Nanobody mutations against glutaredoxin-1

The target is glutaredoxin-1 from Protostomia.

Target sequence: MNSKAFVDGLIKSNKVVVFSKSYCPYCHKAKAALETQNLKPGAMEWLEIENRPDCNEIQDYLQSITGGRSVPRVFINQKFFGGGDDTAAAAKNGKLAQLLKEAGAV

Starting nanobody, numbered sequentially rather than by an antibody scheme: QVQLVESGGGLVQPGRSLRLSCAASGYDISLHYSAWYRQAPGKQRELVASIIKNGVAVYADSVKGRFTISRDNGKNTVYLQMNSLKPEDTAVYYCNVDSNKYWGQGTQVTVSS

The predicted pose of the binder on its target:
């Protein structure tokens, strides 16, 4: 699989991208925070990776570009933003709304 | 309400081709990536192919070079062209849009002599 091209394509093509595993509580936390933000249709791609055959390749690549292999990996405006706790904190203090507005995601 | 309807499955001989279609209603497929999964009896559902909205596609190694995922946004339809079919491709094929959120009911593909 060409997982680097797939990950890069998602990040380049979307205002918000989240790499996730469906069973992960921190991923649920990030999703809850983002869903409070009234995102435009199509502004976010939410990718569940655990059942993909390239799951490990995706996580290795995410580690190389973000410094961490854990999920969630949240990207806003083509830049790594953070994990689940970072996203929830940013929703509470208004930073998430500001970043999403600057990205044109709202 | 969102519906995904797969079609194009059937019984075919090894080496033949099938084209699966997944027609969407109540949902604009151009907004998110699309995927095909399959599930053989007694096995876990596995990813076959996925395509993002800019057209980059990835494939499971078992189907690479034989299957092609594509979309026609004007028809709101996702396709899977399956060439050189093998008995191990026998499965129910499911269309998925918006990462596990919307699923079709599946279409049976059976490859047998």
């Amino acid at each position: 699989m060409n997982s680097k091209a797939f990950v890069d394509g998602l990040i380049k093509s979307n205002k918000v991208v989240v790499f996730s595993k469906s069973y992960c509580p921190y991923c649920h936390k990030a999703k809850a925070a983002l869903e409070t933000q009234n995102l435009k249709p199509g502004a976010m791609e939410w990718l569940e990776i655990e059942n993909r055959p390239d799951c490990n390749e995706i996580q290795d690549y995410l580690q190389s570009i973000t410094g961490g292999r854990s999920v969630p990996r949240v990207f806003i405006n083509q830049k790594f933003f953070g994990g689940g706790d970072d996203t929830a904190a940013a929703a509470k203090n208004g930073k998430l709304a500001q970043l999403l507005k600057e990205a044109g995601a709202v | 309400q969102v519906q995904l309807v797969e079609s194009g499955g059937g019984l075919v001989q090894p080496g033949r081709s099938l084209r699966l279609s997944c027609a969407a209603s109540g949902y604009d497929i151009s907004l998110h990536y699309s995927a095909w999964y399959r599930q053989a009896p007694g096995k876990q559902r596995e990813l076959v192919a996925s395509i993002i909205k800019n057209g980059v596609a990835v494939y499971a190694d078992s189907v690479k070079g034989r299957f092609t995922i594509s979309r026609d946004n004007g028809k709101n339809t996702v396709y899977l062209q399956m060439n050189s079919l093998k008995p191990e491709d026998t499965a129910v094929y499911y269309c998925n849009v918006d990462s596990n959120k919307y699923w079709g009911q599946g279409t049976q593909v059976t490859v047998s002599s």

Every structure here, and every gain, loss or tie, is a computational estimate rather than a measurement.

Candidate 1. S50L with V58Y in the binder is expected to lower affinity for the target. Both positions lie in CDR2, against the target's helical Phe6. Ser50 touches that ring and hydrogen-bonds to target Arg52, whereas leucine keeps only the ring contact. Tyr58 trades valine's contact with target Asn2 for Met1 and Ala5, bonding to the Ala5 backbone. Elsewhere, binder Leu47 leaves target Pro53 and binder Lys53 leaves target Ser13. The larger pair may crowd this patch, but neither mutation can be blamed alone.

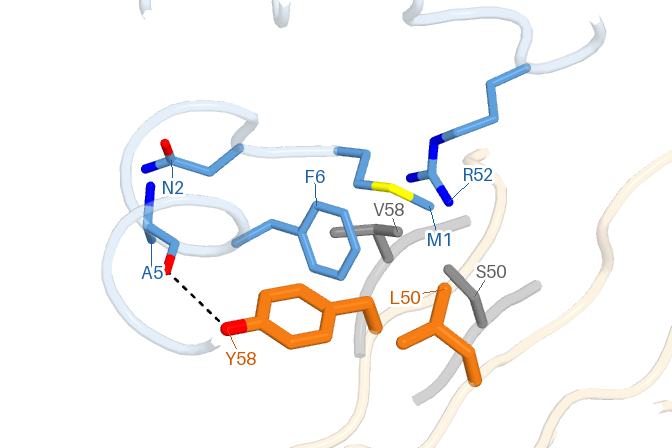
S50L and V58Y near target Met1, Asn2, Ala5, Phe6 and Arg52, with old side chains in gray, new ones in orange and target residues in blue. Here and below, any dashes link polar atoms that lie close in one sampled model; the discussion ignores those that don't recur across predictions.

Candidate 2. S50Y binding outlook: likely negative. Tyrosine lies against target Met1 and Phe6 but gives up serine's hydrogen bond to Arg52. Binder Tyr33 picks up a bond to that arginine, while binder His32 loses its bond to the target's Met44 backbone. A ring at position 50 may be bulky enough to disturb the neighboring CDR1 contacts.

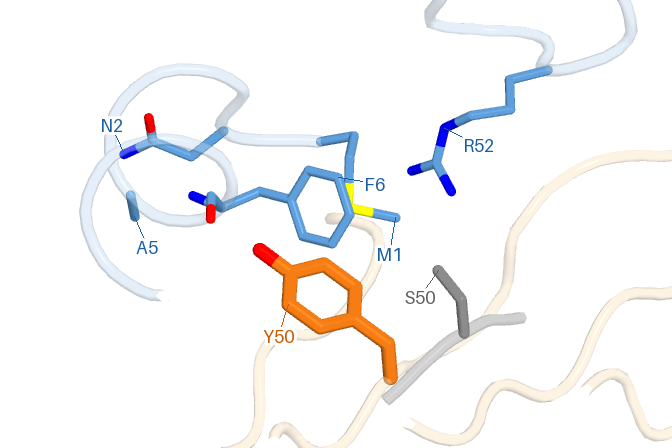
S50Y with target Met1, Phe6 and Arg52.

Candidate 3. Computed scoring of H32R against the target places it far below the running best, still the starting nanobody. His32, in CDR1, sits against a target strand, hydrogen-bonding to the Met44 backbone and to Glu45. Arginine might seem a natural partner for glutamate, yet it yields no reliable model of the complex. The site may need histidine's compact ring more than a positive charge.

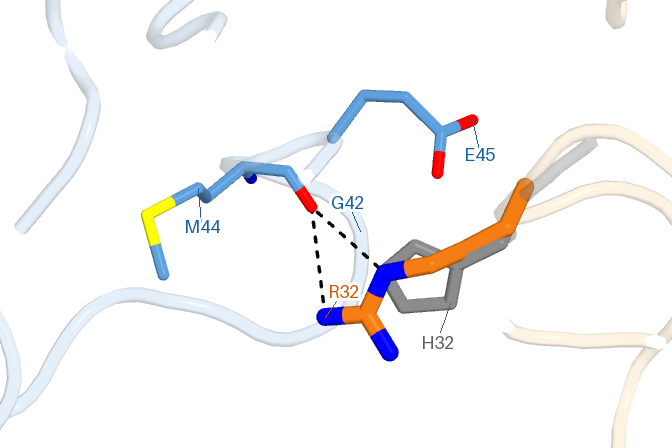
H32R with target Gly42, Met44 and Glu45.

Candidate 4. H32K with S99T in the binder is expected to lower affinity sharply. Lysine replaces the ring at target Met44 and Glu45 with a flexible chain. Threonine adds a methyl group in CDR3, where Ser99 bonds to the backbone of target Trp46. The binder cannot be placed with confidence, so the new contacts and each mutation's share of the loss are unknown.

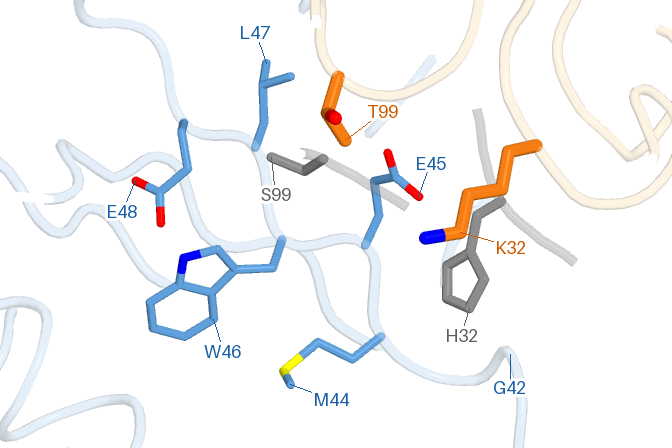
H32K and S99T with target Met44, Glu45, Trp46 and Leu47.

Candidate 5. S50T with K53M binding outlook: likely strongly negative. Threonine retains a hydroxyl at position 50. Methionine, however, lacks the amino group with which Lys53, in CDR2, bonds to target Asn14 and the Gly42 backbone while resting on Ser13. Losing those bonds is a plausible cause, but no dependable binding geometry emerges, and the threonine may contribute too.

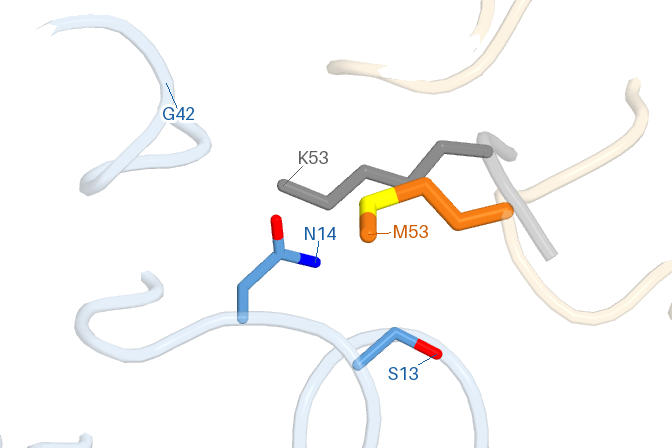
K53M with target Ser13, Asn14 and Gly42.

Candidate 6. Computed scoring of S50V places it above the running best. Valine keeps the contact with target Phe6 and forgoes the hydrogen bond to Arg52. Binder Tyr33 now also rests on target Phe6 and Leu10, and binder Leu47 exchanges target Arg52 for Met1. Tyrosine lost the same bond and fared worse, so size may be the difference: a small nonpolar group seems to let its neighbors settle onto the helix. S50V is carried forward.

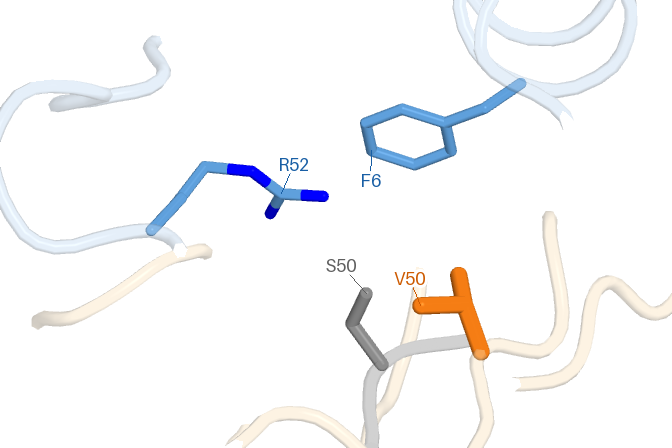
S50V with target Phe6 and Arg52.

Candidate 7. V50S with D98E in the binder is expected to leave affinity roughly intact. Serine regains its bond to target Arg52, while binder Tyr33 loses Phe6 and Leu10. Neither aspartate nor glutamate at CDR3 position 98 touches the target consistently, but neighboring Ser99 gains contact with target Leu47 and a bond to the Glu48 backbone. These gains may offset the lost packing. The running best keeps Val50 and Asp98.

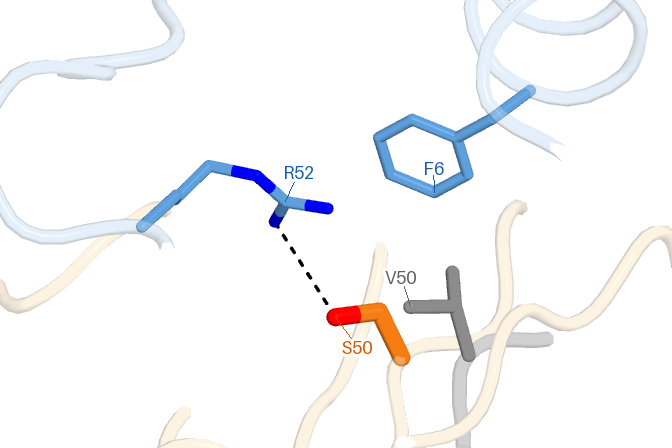
V50S with target Phe6 and Arg52.

Candidate 8. H32K with Y59V binding outlook: likely strongly negative. Lys32 still lies against target Glu45 but lacks histidine's hydrogen bond to it. Nearby, binder Leu31 loses target Pro41 and Gly42, and binder Tyr33 loses Leu10. Position 59, in CDR2, is peripheral: tyrosine only grazes target Met1, and valine grazes Met1 and Asn2. The losses cluster in CDR1, which suggests the lysine is responsible without proving it.

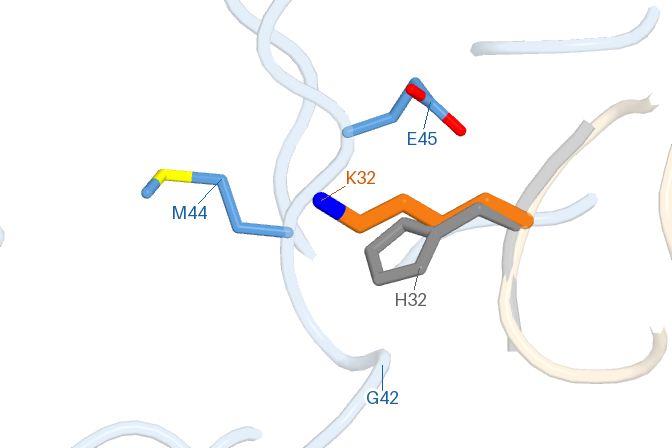
H32K with target Gly42, Met44 and Glu45.

Candidate 9. Computed scoring of H32K with S99W places the pair far below the running best. Besides removing histidine's bond to target Glu45, it puts a bulky indole where serine bonds to the target's Trp46 backbone. The prediction settles on no trustworthy arrangement. Every candidate with Lys32 has fared badly, so this says little about tryptophan itself.

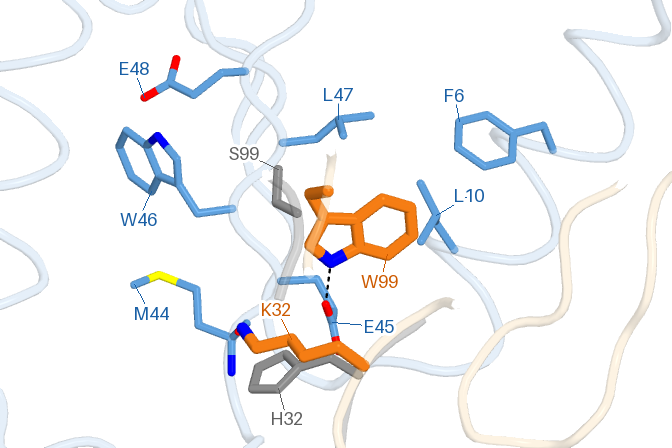
H32K and S99W with target Met44, Glu45, Trp46 and Leu47.

Candidate 10. Y33M with V58L in the binder is expected to raise affinity. Met33, in CDR1, covers the same target residues as tyrosine: Phe6, Leu10, Glu45 and Leu47. Leu58 keeps target Met1 and trades Asn2 and Phe6 for Gly9 as the binder shifts. The binder's framework Leu47 gains target Phe6 and a backbone-to-backbone bond with Met1, and binder Lys53 bonds to the target's Met44 backbone. In exchange, binder Leu31 loses Pro41 and Gly42, and His32 loses its bond to Glu45. Flexible methionine may fit between helix and strand more easily than a rigid ring, though the mutations are not tested separately. Both are carried forward.

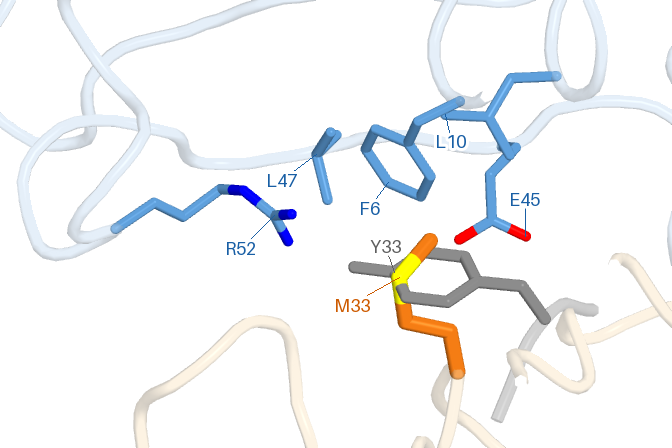
Y33M with target Phe6, Leu10, Glu45 and Leu47.

Candidate 11. N54S with L58Q binding outlook: likely positive. In CDR2, Asn54 bonds to target Asn14 and the Ser13 backbone, whereas serine merely brushes Ser13. Gln58 keeps target Met1, exchanges Gly9 for Phe6, and hydrogen-bonds to Arg52 and Asp54. Its amide can both accept and donate hydrogen bonds, which suits this oppositely charged pair. The binder shifts again: Leu31 recovers target Pro41 and Gly42, and His32 bonds to the Met44 backbone. Binder Met33 leaves Phe6, and binder Leu47 parts from Met1. Glutamine looks the likelier source of the gain, but the smaller serine may help permit the shift. Both join the running best.

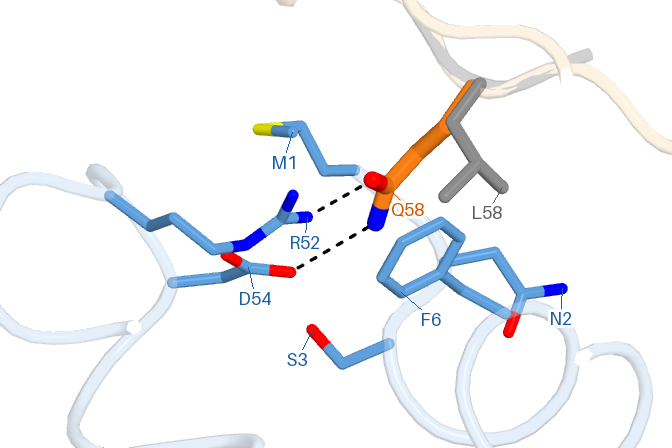
L58Q with target Met1, Phe6, Arg52 and Asp54, the old binder laid onto the new pose.

Candidate 12. Computed scoring of I52L places it far below the running best. Either isomer at this CDR2 position rests on Phe6, Gly9 and Leu10 of the target helix, so the local contacts do not explain the drop. However, binder Gln58 loses its bonds to target Arg52 and Asp54. Moving the side-chain branch may alter how CDR2 sits, enough to put those partners out of reach.

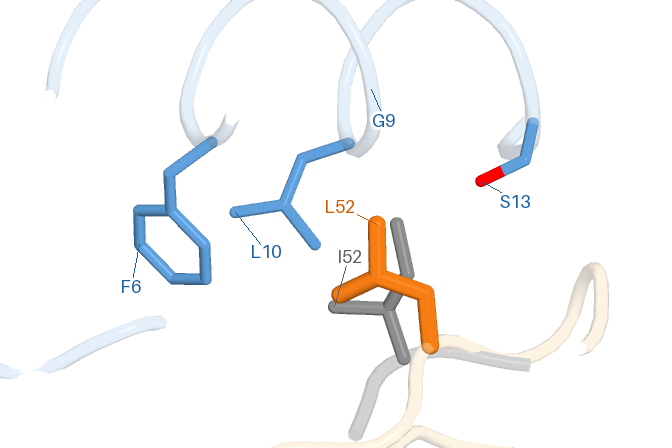
I52L with target Phe6, Gly9 and Leu10.

Candidate 13. H32W in the binder is expected to lower affinity greatly. In the running best, His32 lies against target Gly42 and Glu45 and bonds to Glu45 and the Met44 backbone. Tryptophan keeps an aromatic ring and an NH group but is much larger, and it gives no credible bound structure. Together with the arginine and lysine results, this suggests a site particular about size and hydrogen-bond geometry.

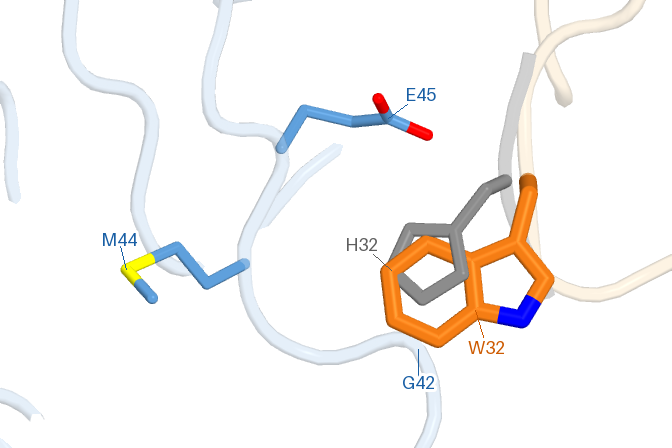
H32W with target Gly42, Met44 and Glu45.

Candidate 14. K53Q with Q58W binding outlook: likely strongly negative. Gln53 is shorter than lysine and uncharged, so it may not preserve the bonds to target Asn14 and the Gly42 backbone. Trp58 replaces the amide that links target Arg52 and Asp54 with a large ring. The binder's placement is too uncertain to show new contacts, and either mutation could account for the loss.

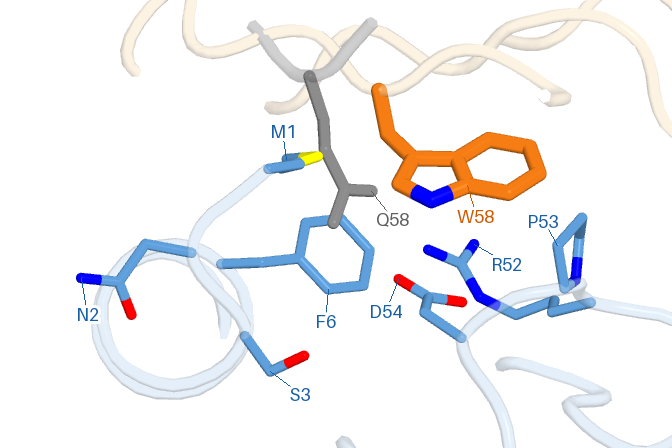
Q58W with target Met1, Phe6, Arg52 and Asp54.

Candidate 15. Computed scoring of M33Y with Q58V places the pair far below the running best. Both restore starting residues. Tyr33 keeps the backbone bond to target Glu45 and the contacts with Glu45 and Leu47, but misses methionine's contact with Leu10. Val58 touches target Met1, Asn2, Ala5 and Phe6, yet its side chain cannot bond to Arg52 or Asp54. The result supports Met33 and Gln58 as a pair, and suggests that broader packing does not replace well-placed polar bonds here.

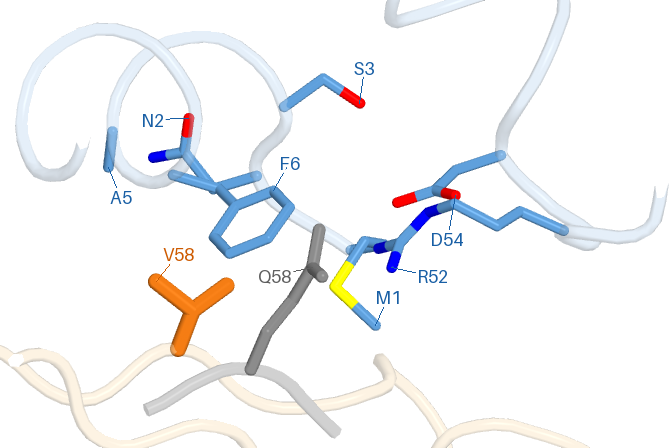
Q58V with target Met1, Asn2, Ala5, Phe6, Arg52 and Asp54.

Candidate 16. S54F with V56L in the binder is expected to lower affinity. Phe54 rests on target Ser13, which serine only brushes. Leu56, also in CDR2, extends valine's faint contact with target Ala5 to Phe6 and Gly9, all still marginal. The contacts do not explain the decline, though added nonpolar bulk at the rim may remain largely exposed to water. Neither mutation is kept.

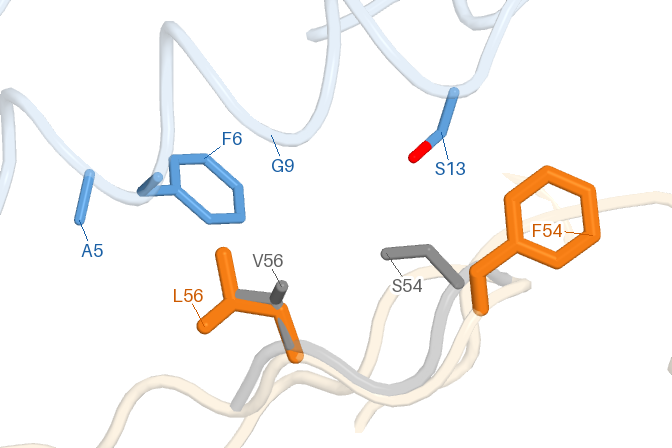
S54F and V56L with target Ala5, Phe6, Gly9 and Ser13.

The overall best is candidate 11, which carries Y33M, S50V, N54S and V58Q relative to the start. It is predicted to bind far better than the starting nanobody, and its interface is modelled with confidence.

Final sequence: QVQLVESGGGLVQPGRSLRLSCAASGYDISLHMSAWYRQAPGKQRELVAVIIKSGVAQYADSVKGRFTISRDNGKNTVYLQMNSLKPEDTAVYYCNVDSNKYWGQGTQVTVSS

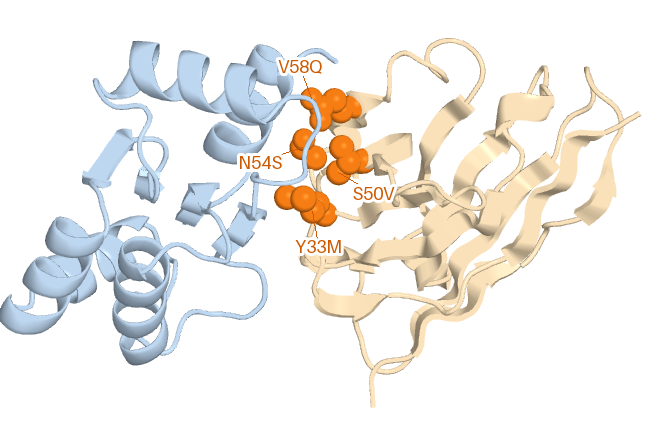
The whole final complex, with the target in pale blue, the binder in pale orange and side chains that differ from the start as orange spheres.

The predictions favor a binder that covers the target's Phe6, Gly9 and Leu10 with modest nonpolar side chains. That means isoleucine at binder position 52, valine at 50, and methionine at 33, which spans target Leu10 and Leu47. Serine at 50 holds level when paired with Glu98.

Around this patch, they favor precisely placed polar groups: binder His32 for target Glu45 and the Met44 backbone, Lys53 for Asn14 and the Gly42 backbone, and Gln58 for Arg52 and Asp54. At the edges, binder Leu31 rests on target Pro41 and Gly42, Ser99 bonds to the Trp46 backbone, and framework Asp61 bonds to the Met1 backbone. The case for Met33, Lys53, Gln58 and Ser99 rests on paired mutations, so it is less certain.

The clearest things to avoid, by these predictions, are arginine or tryptophan at binder position 32, tyrosine at 50, and even the conservative leucine at 52. Paired mutations also argue against lysine at 32, replacing Lys53, aromatic rings at 58, and extra nonpolar bulk at 54 and 56.